An arginine on a short helical stretch stood out in this site on the ParB N-terminal domain-containing protein from Coriobacteriia, since two of the starting nanobody's loops met there. All structures and binding effects described here were computational predictions rather than laboratory measurements.

Target sequence: MLISDIIPYDRNARHNERAIPKVAESIREFGLRGTIGLESRENPVIVFGHTRVAACKSLGWTEIPDSKIEFCDDLTPDQIRLARARIPRA

Starting nanobody: QVQLVETGGGLVQTGGSLRLSCKASGRTSIFYAMGWFRQAPGKERDFVAKIILDNDSTTYADSVKGRFTISRDNASNMVYLLMNNLKPEDTAVYYCAAGMADDDDLTEPEDYLYWGQGTQVTVSS

Modelled complex:
Amino acid sequence: MLISDIIPYDRNARHNERAIPKVAESIREFGLRGTIGLESRENPVIVFGHTRVAACKSLGWTEIPDSKIEFCDDLTPDQIRLARARIPRA
Amino acid sequence: QVQLVETGGGLVQTGGSLRLSCKASGRTSIFYAMGWFRQAPGKERDFVAKIILDNDSTTYADSVKGRFTISRDNASNMVYLLMNNLKPEDTAVYYCAAGMADDDDLTEPEDYLYWGQGTQVTVSS
């Protein structure tokens, strides 16, 4: 999946800026081992893995392998909220 | 559905050792970190140790450094907590936790989405 097609969840990226270099170094040394979670294929908004997506981008990646993408159709709204590092209540 | 099940708790004398085990089942490919927390009666859940599953990086609470070791078995979806030189202050219910958050130091209960039911550890003097 193209990283440019992945939609960041509102405000999550600003909360992980300090973690991005550490996570990028881990990905460089060990690869991307776990999965990135997106809401759905039609609406690929990040549920979890914002820092890893940003880290992959900072390493010059243009895509994340499909084997590392999971869609979160089995998570409840509360589980999605908790999986995001911070979710504004509007 | 994700489940975490802790085993290995029990009664041990001061200076003794225990190894806790946490078996993860279900959709475990989503986990970024797994860890152990503990809760003594009348207290909040306190961080004990965590492991980052992408690189096996470990972090420990200061109160357990040098005595406790977190480890994992990639093949069996198992995470372990080896507890050596146990003290009465280590008496608590120990919880296994797992989460997908990757944007913090991951030492707070709110960083973890999935929890086991807990296993009691009692250290007698």
């Amino acid at each position: 999946m193209l990283i440019s097609d992945i939609i960041p969840y509102d405000r999550n990226a600003r909360h992980n800026e300090r973690a991005i270099p550490k996570v990028a170094e881990s990905i460089r040394e060990f690869g991307l081992r776990g999965t990135i979670g997106l809401e759905s294929r039609e609406n690929p908004v990040i549920v979890f893995g914002h820092t890893r997506v940003a880290a992959c981008k900072s390493l010059g990646w243009t895509e994340i392998p499909d084997s590392k993408i999971e869609f979160c159709d089995d998570l409840t709204p509360d589980q999605i909220r908790l999986a995001r590092a911070r979710i504004p209540r509007a | 559905q994700v489940q975490l099940v802790e085993t290995g708790g029990g009664l041990v004398q001061t200076g003794g050792s225990l190894r806790l085990s946490c078996k993860a089942s279900g959709r475990t490919s989503i986990f970024y970190a797994m860890g152990w927390f503990r809760q003594a009666p009348g207290k909040e859940r306190d961080f004990v140790a965590k492991i980052i599953l992408d690189n096996d990086s470990t972090t420990y609470a200061d109160s357990v450094k040098g005595r406790f070791t977190i480890s994992r078995d990639n093949a069996s979806n198992m995470v372990y907590l080896l507890m050596n030189n146990l003290k009465p202050e280590d008496t608590a219910v120990y919880y296994c936790a797992a989460g997908m958050a990757d944007d913090d130091d991951l030492t707070e209960p709110e960083d973890y989405l999935y929890w086991g039911q807990g296993t009691q550890v009692t250290v007698s003097s």

Numbering runs sequentially along each chain, without an antibody scheme. That arginine, the target's R52, lay against binder Y32 in CDR1 and paired with binder D102 in CDR3. Nearby, the target offered the aromatic F48, the acidic E70 and D74, and a patch around S26 and R33 facing CDR2. Each mutant was built on the baseline, the best design so far, and its substitutions were kept only if it came out ahead.

With I to R at position 30 and M to L at position 100, the binder was predicted to bind better. Both old side chains had rested on the target's F48, and both new ones did too. R30 also reached the target's E70 and D74, forming salt bridges that isoleucine could not. Binder R27 gained a bridge to D73, while binder S29 lost its hydrogen bond to E70. The added charge pairing was the likeliest benefit, though neither substitution was tested alone. This mutant became the baseline.

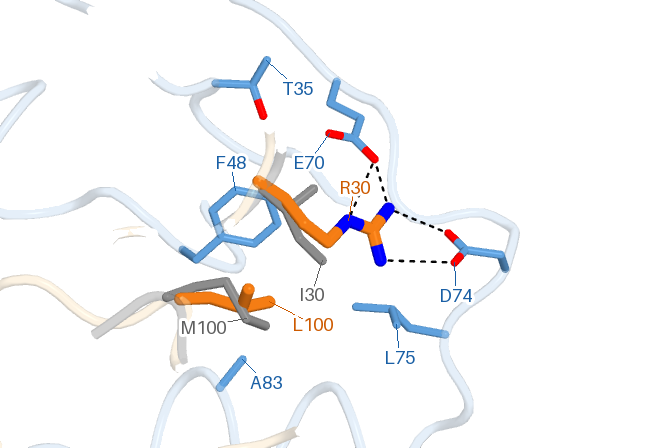
I to R at position 30 and M to L at position 100 near target F48, E70 and D74, with old side chains gray, new ones orange and target residues blue. Each close-up shows one of several predicted models, with close polar atoms joined by dashes; the text goes by what most predictions agree on, which may be fewer bonds.

Given R to K at position 27 and Y to H at position 32, the binder bound less readily in the model. R27 had bridged three target acids, E70, D73 and D74, whereas lysine held only D74, plausibly because its single amino group spans fewer partners than arginine's broad guanidinium. The smaller H32 also lost tyrosine's contact with the target's R52.

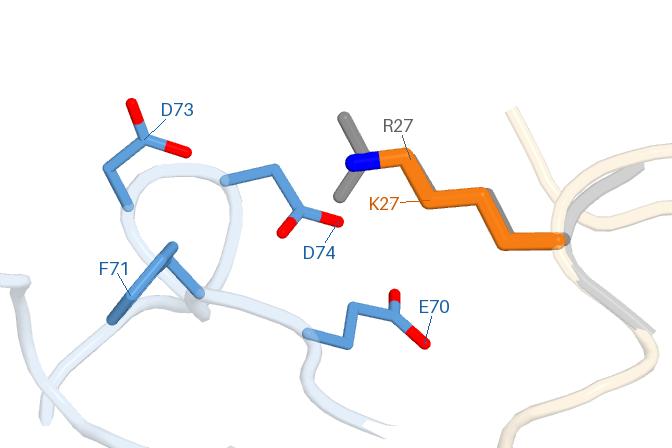
R to K at position 27 beside target E70, D73 and D74.

The model suggested that D to G at position 54 and L to F at position 100 left affinity far lower. No reliable complex emerged, so only the old contacts offered clues. Glycine removed a side chain that had touched the target's R33 and hydrogen-bonded to the G34 backbone, while phenylalanine may have been too bulky beside F48.

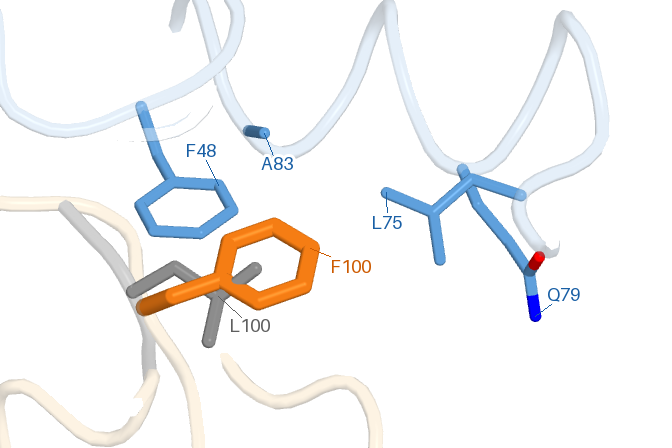
L to F at position 100 near target F48, L75 and A83.

As for R to L at position 30 and Y to F at position 32, predicted binding ended up much worse, with no trustworthy pose. Leucine could not pair with the target's E70 and D74. Phenylalanine kept the ring that had lain against R52 but lacked its hydroxyl, whose importance remained unknown.

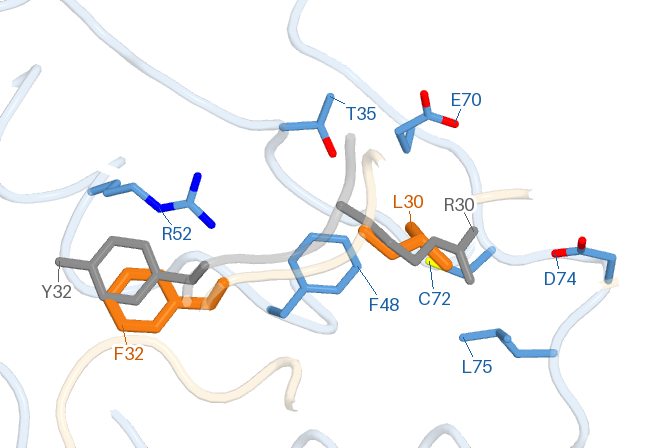
R to L at position 30 and Y to F at position 32 near target F48, R52, E70 and D74.

According to the prediction, Y to I at position 32 and D to N at position 102 made the binder far worse at holding the target, and its placement became uncertain. Both original residues had engaged the target's R52, with D102 also hydrogen-bonding to T51 and the local backbone. Asparagine kept aspartate's shape without its charge, and isoleucine removed the aromatic face, probably weakening this junction from both sides.

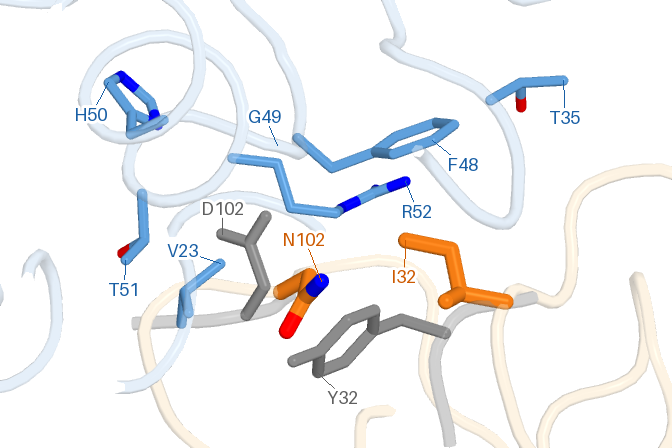
Y to I at position 32 and D to N at position 102 around target T51 and R52.

When D to L at position 54 and D to R at position 104 were introduced, the binder was expected to bind better. Leucine gave up the hydrogen bond to the target's G34 but spread across S26, I27 and R33, while its backbone hydrogen-bonded to R33. In CDR3, R104 exchanged aspartate's salt bridge with the target's R86 for contact with A85. The broader nonpolar contact at 54 may have outweighed the polar losses. Both substitutions joined the baseline.

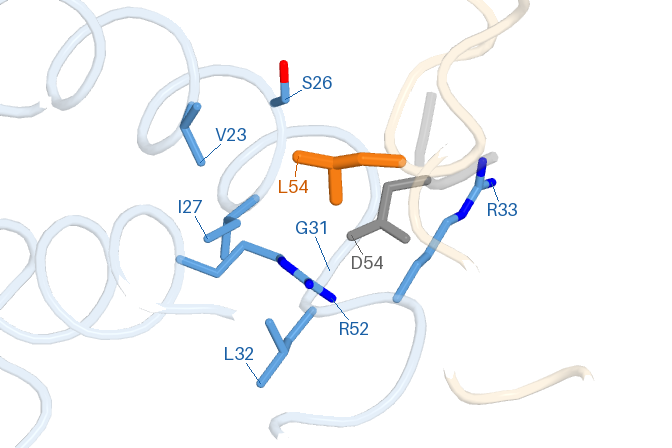
D to L at position 54 among target S26, I27 and R33.

Carrying L to F at position 100 and D to Y at position 102, the binder was modelled as binding far less readily and found no dependable pose. D102 had bonded to the backbone of target H50, T51 and R52, a spot suited to a small anion. Tyrosine was large and neutral, and phenylalanine again added bulk beside the target's F48.

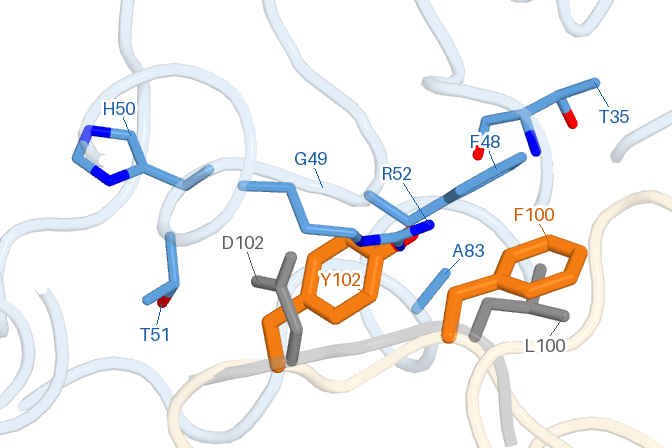
L to F at position 100 and D to Y at position 102, laid onto the earlier design's pose near target F48, T51 and R52.

The model put affinity far lower after L to D at position 54 and N to D at position 55. D54 kept only the backbone hydrogen bond to the target's R33. D55 still touched the target's F30 but lost asparagine's hydrogen bond and contact with S26. Two adjacent carboxylates seemed a poor match for this partly nonpolar helix surface.

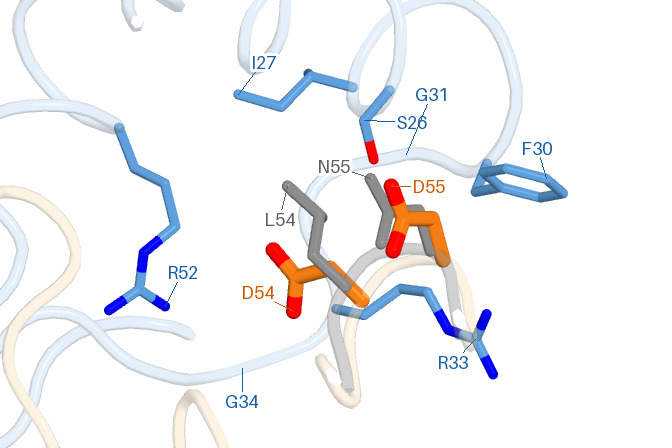
L to D at position 54 and N to D at position 55 facing target S26, F30 and R33.

For L to I at position 54 and Y to R at position 114, computed binding came out much worse. Isoleucine retained the target's R33 but missed S26 and I27, and neighbouring binder N55 lost S26 too. Position 114 only grazed the target with either residue. Isoleucine branches closer to the backbone than leucine, which suggested that shape mattered as well as hydrophobicity.

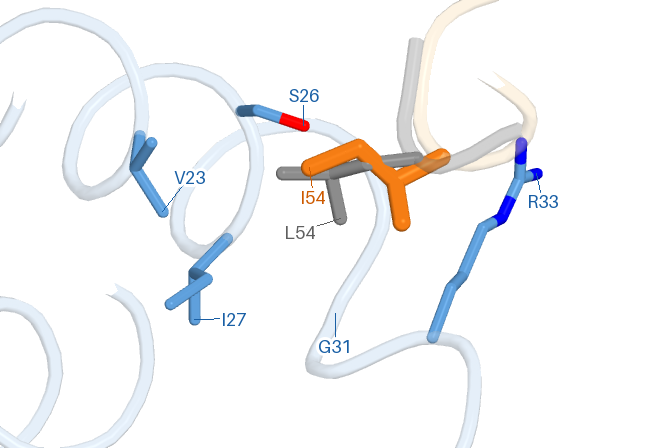
L to I at position 54 near target S26, I27 and R33.

By the prediction, L to D at position 54 and L to Y at position 113 greatly weakened the binder's hold. Aspartate recovered its hydrogen bond to the target's G34 backbone but surrendered S26 and I27. Tyrosine kept the target's L82 and swapped Q79 for A83, while binder R104 lost A85. The restored hydrogen bond apparently could not offset these changes.

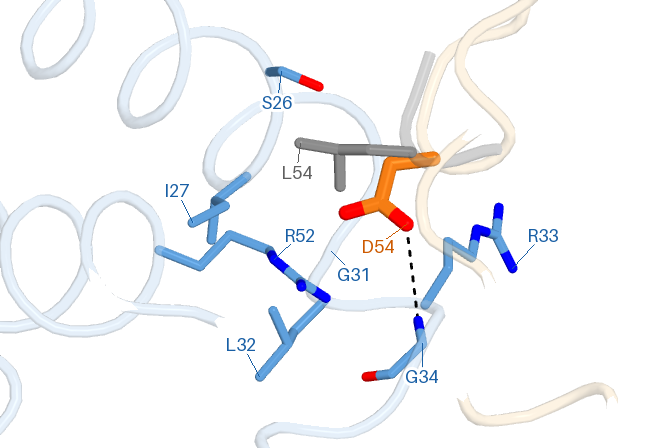
L to D at position 54 near target I27, R33 and G34.

With R to L at position 30 and R to D at position 104, binding was predicted to be far worse, and no credible complex formed. D104 had been tolerated in earlier baselines, so suspicion fell mainly on losing R30's salt bridges to the target's E70 and D74. Yet isoleucine had allowed a pose without them, so charge alone was an incomplete explanation.

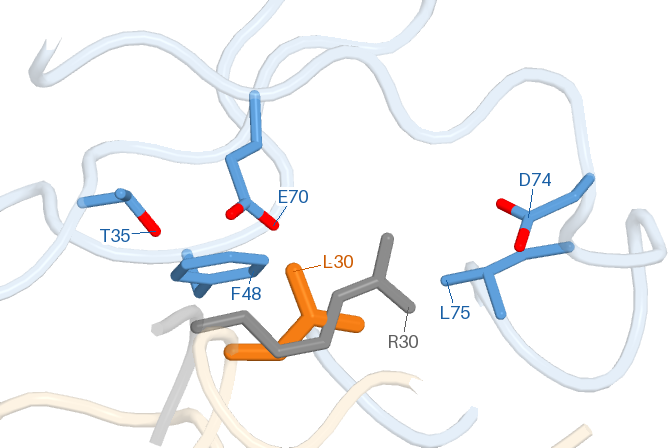
R to L at position 30 beside target F48, E70 and D74.

After R to K at position 30 and E to S at position 108, the modelled binder engaged the target less readily. Lysine preserved contact with the target's F48 and E70 and the bridge to D74, but dropped the bridge to E70. Position 108 made no lasting contact either way, so lysine's narrower charge pairing was the more likely cause.

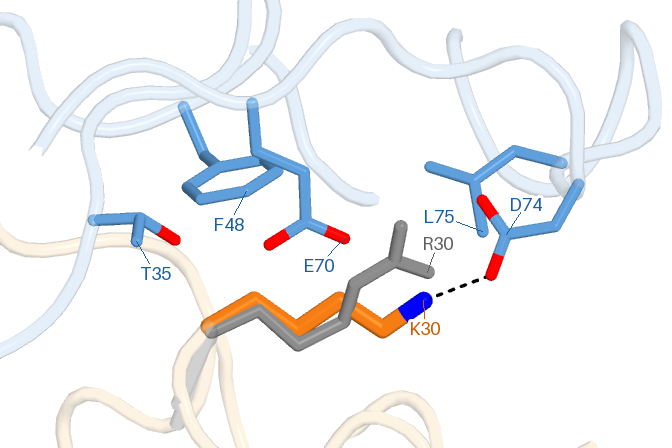
R to K at position 30 beside target F48, E70 and D74.

The model suggested that D to S at position 103 and E to H at position 110 left affinity about where it was. D103 had brushed the target's N16, H50, T51 and A85, and serine brushed only T51. Position 110 stayed marginal near L82. Neither acid appeared to contribute much, and the baseline was retained.

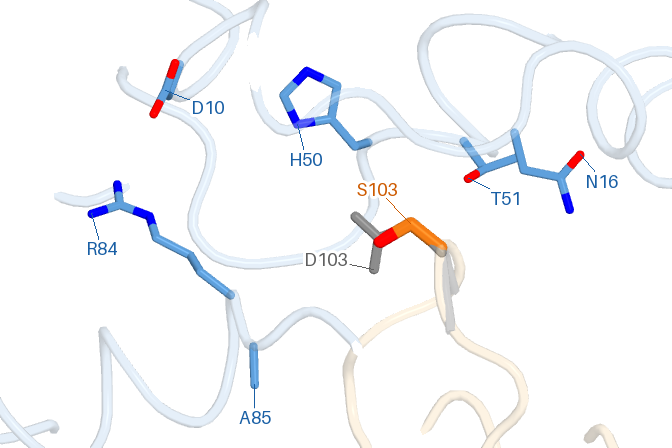
D to S at position 103 near target N16, H50 and T51.

As for Y to A at position 32 and E to D at position 110, the binder ended up with much worse predicted binding. Alanine could not reach the target's R52, while position 110 still merely skimmed L82. CDR2 changed too: binder L54 lost I27 and its backbone bond to R33, and N55 lost contact with S26. The tyrosine may therefore have helped seat the neighbouring loop.

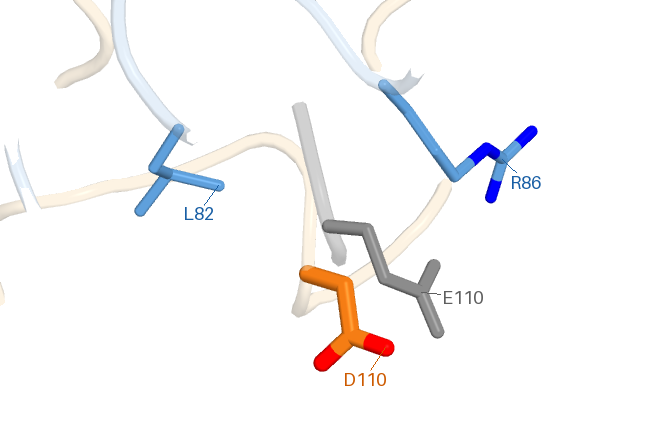
E to D at position 110 near target L82 and R86.

According to the model, R to I at position 30 and L to D at position 54 left the binder far worse at holding the target. These reversions removed position 30's salt bridges to E70 and D74 and position 54's contacts with S26, I27 and R33. New interactions, including binder D111 pairing with the target's R86, evidently did not compensate.

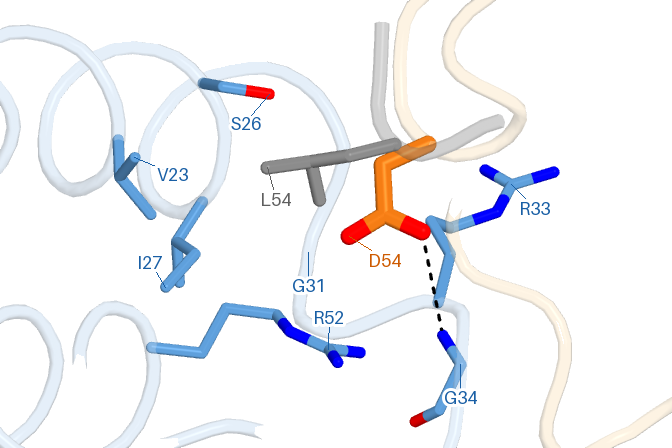
L to D at position 54 near target S26, I27 and G34.

Once R to K at position 27 and L to D at position 54 were made, predicted binding was worse. Lysine again bridged only the target's D74, and aspartate touched only R33. The contacts did not explain why this decline was milder than in the other mutants that restored D54.

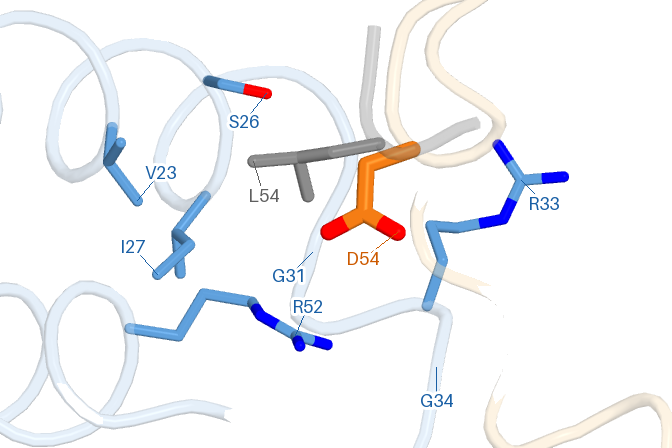
L to D at position 54 near target S26, I27 and R33.

With S to D at position 29 and A to K at position 101, the binder was expected to bind less readily, despite gaining contacts. D29 kept the backbone pairing with the target's T35 and added another hydrogen bond there. Where alanine had scarcely met the target, K101 lay against A83 and R84 and bonded to the backbone of L82 and R84. The contacts left the decline unexplained, although placing charges near target E70 and R84 could have caused repulsion.

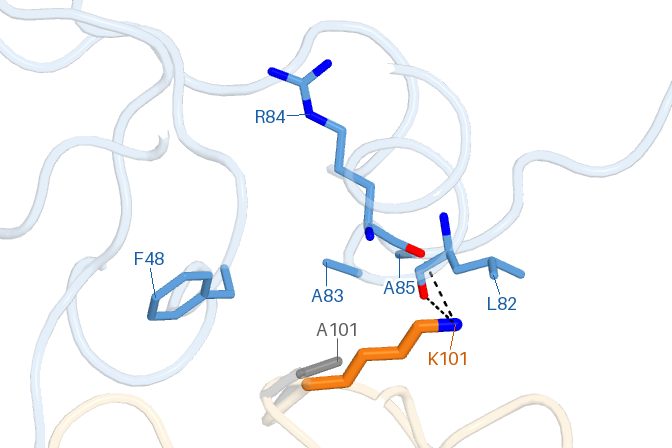
A to K at position 101 near target L82, A83 and R84.

The model indicated that L to F at position 54 and D to T at position 102 lowered affinity sharply, leaving no convincing pose. Threonine lacked the carboxylate that had paired with the target's R52, and phenylalanine may not have fitted leucine's place against S26 and I27.

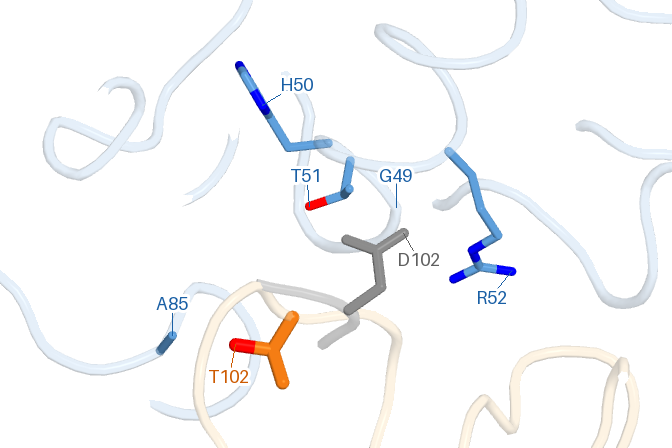
D to T at position 102, laid onto the earlier design's pose near target H50, T51 and R52.

For Y to K at position 32 and D to L at position 56, predicted binding was far worse, and the complex could not be placed reliably. Lysine replaced an aromatic ring with a positive charge beside the target's R52, probably an unfavourable meeting. D56 had only grazed the target's R33, making its loss the less obvious cause.

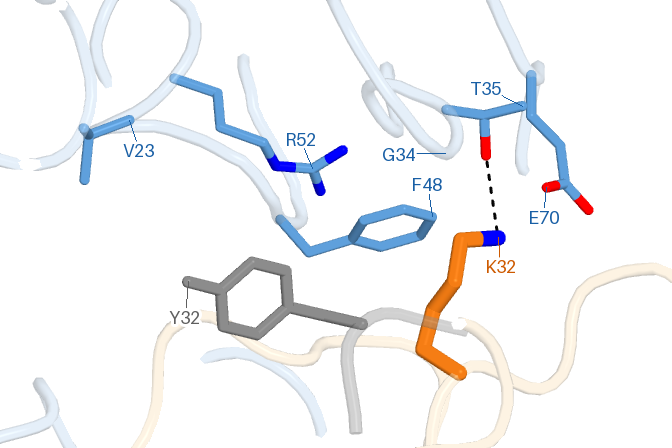
Y to K at position 32 near target F48 and R52.

The best design overall carried I to R at position 30, D to L at position 54, M to L at position 100 and D to R at position 104. It was predicted to bind far better than the start, with a confidently modelled interface.

Final nanobody: QVQLVETGGGLVQTGGSLRLSCKASGRTSRFYAMGWFRQAPGKERDFVAKIILLNDSTTYADSVKGRFTISRDNASNMVYLLMNNLKPEDTAVYYCAAGLADDRDLTEPEDYLYWGQGTQVTVSS

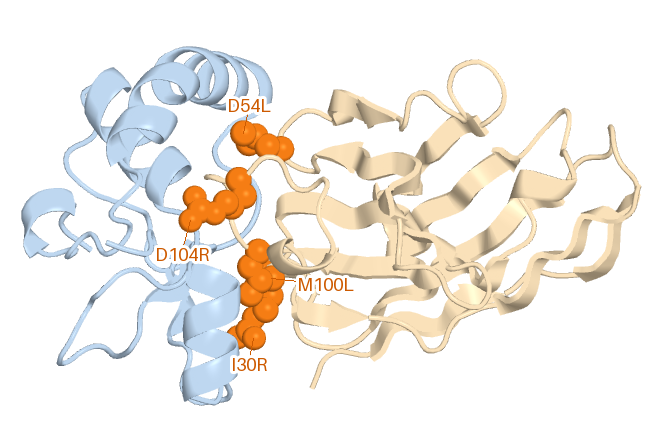
The whole final complex, with the target pale blue, the binder pale orange and side chains that differ from the start as orange spheres.

The predictions favored arginines at binder positions 27 and 30 to span the target's acidic E70, D73 and D74, with lysine a weaker stand-in. Around the target's R52, they favored tyrosine at 32 and a small acid, aspartate, at 102. Leucine at 54 and asparagine at 55 suited the surface formed by target S26, I27, F30 and R33, while leucines at 100 and 113 covered F48 and L82. Binder positions 103 and 110 looked tolerant, and the separate value of R104 remained unresolved.

Every mutant paired two substitutions, so individual preferences were inferences. With that caution, the predictions argued against neutral residues at 30 or 102, replacing the tyrosine at 32, acids or differently shaped hydrophobes at 54, and phenylalanine at 100.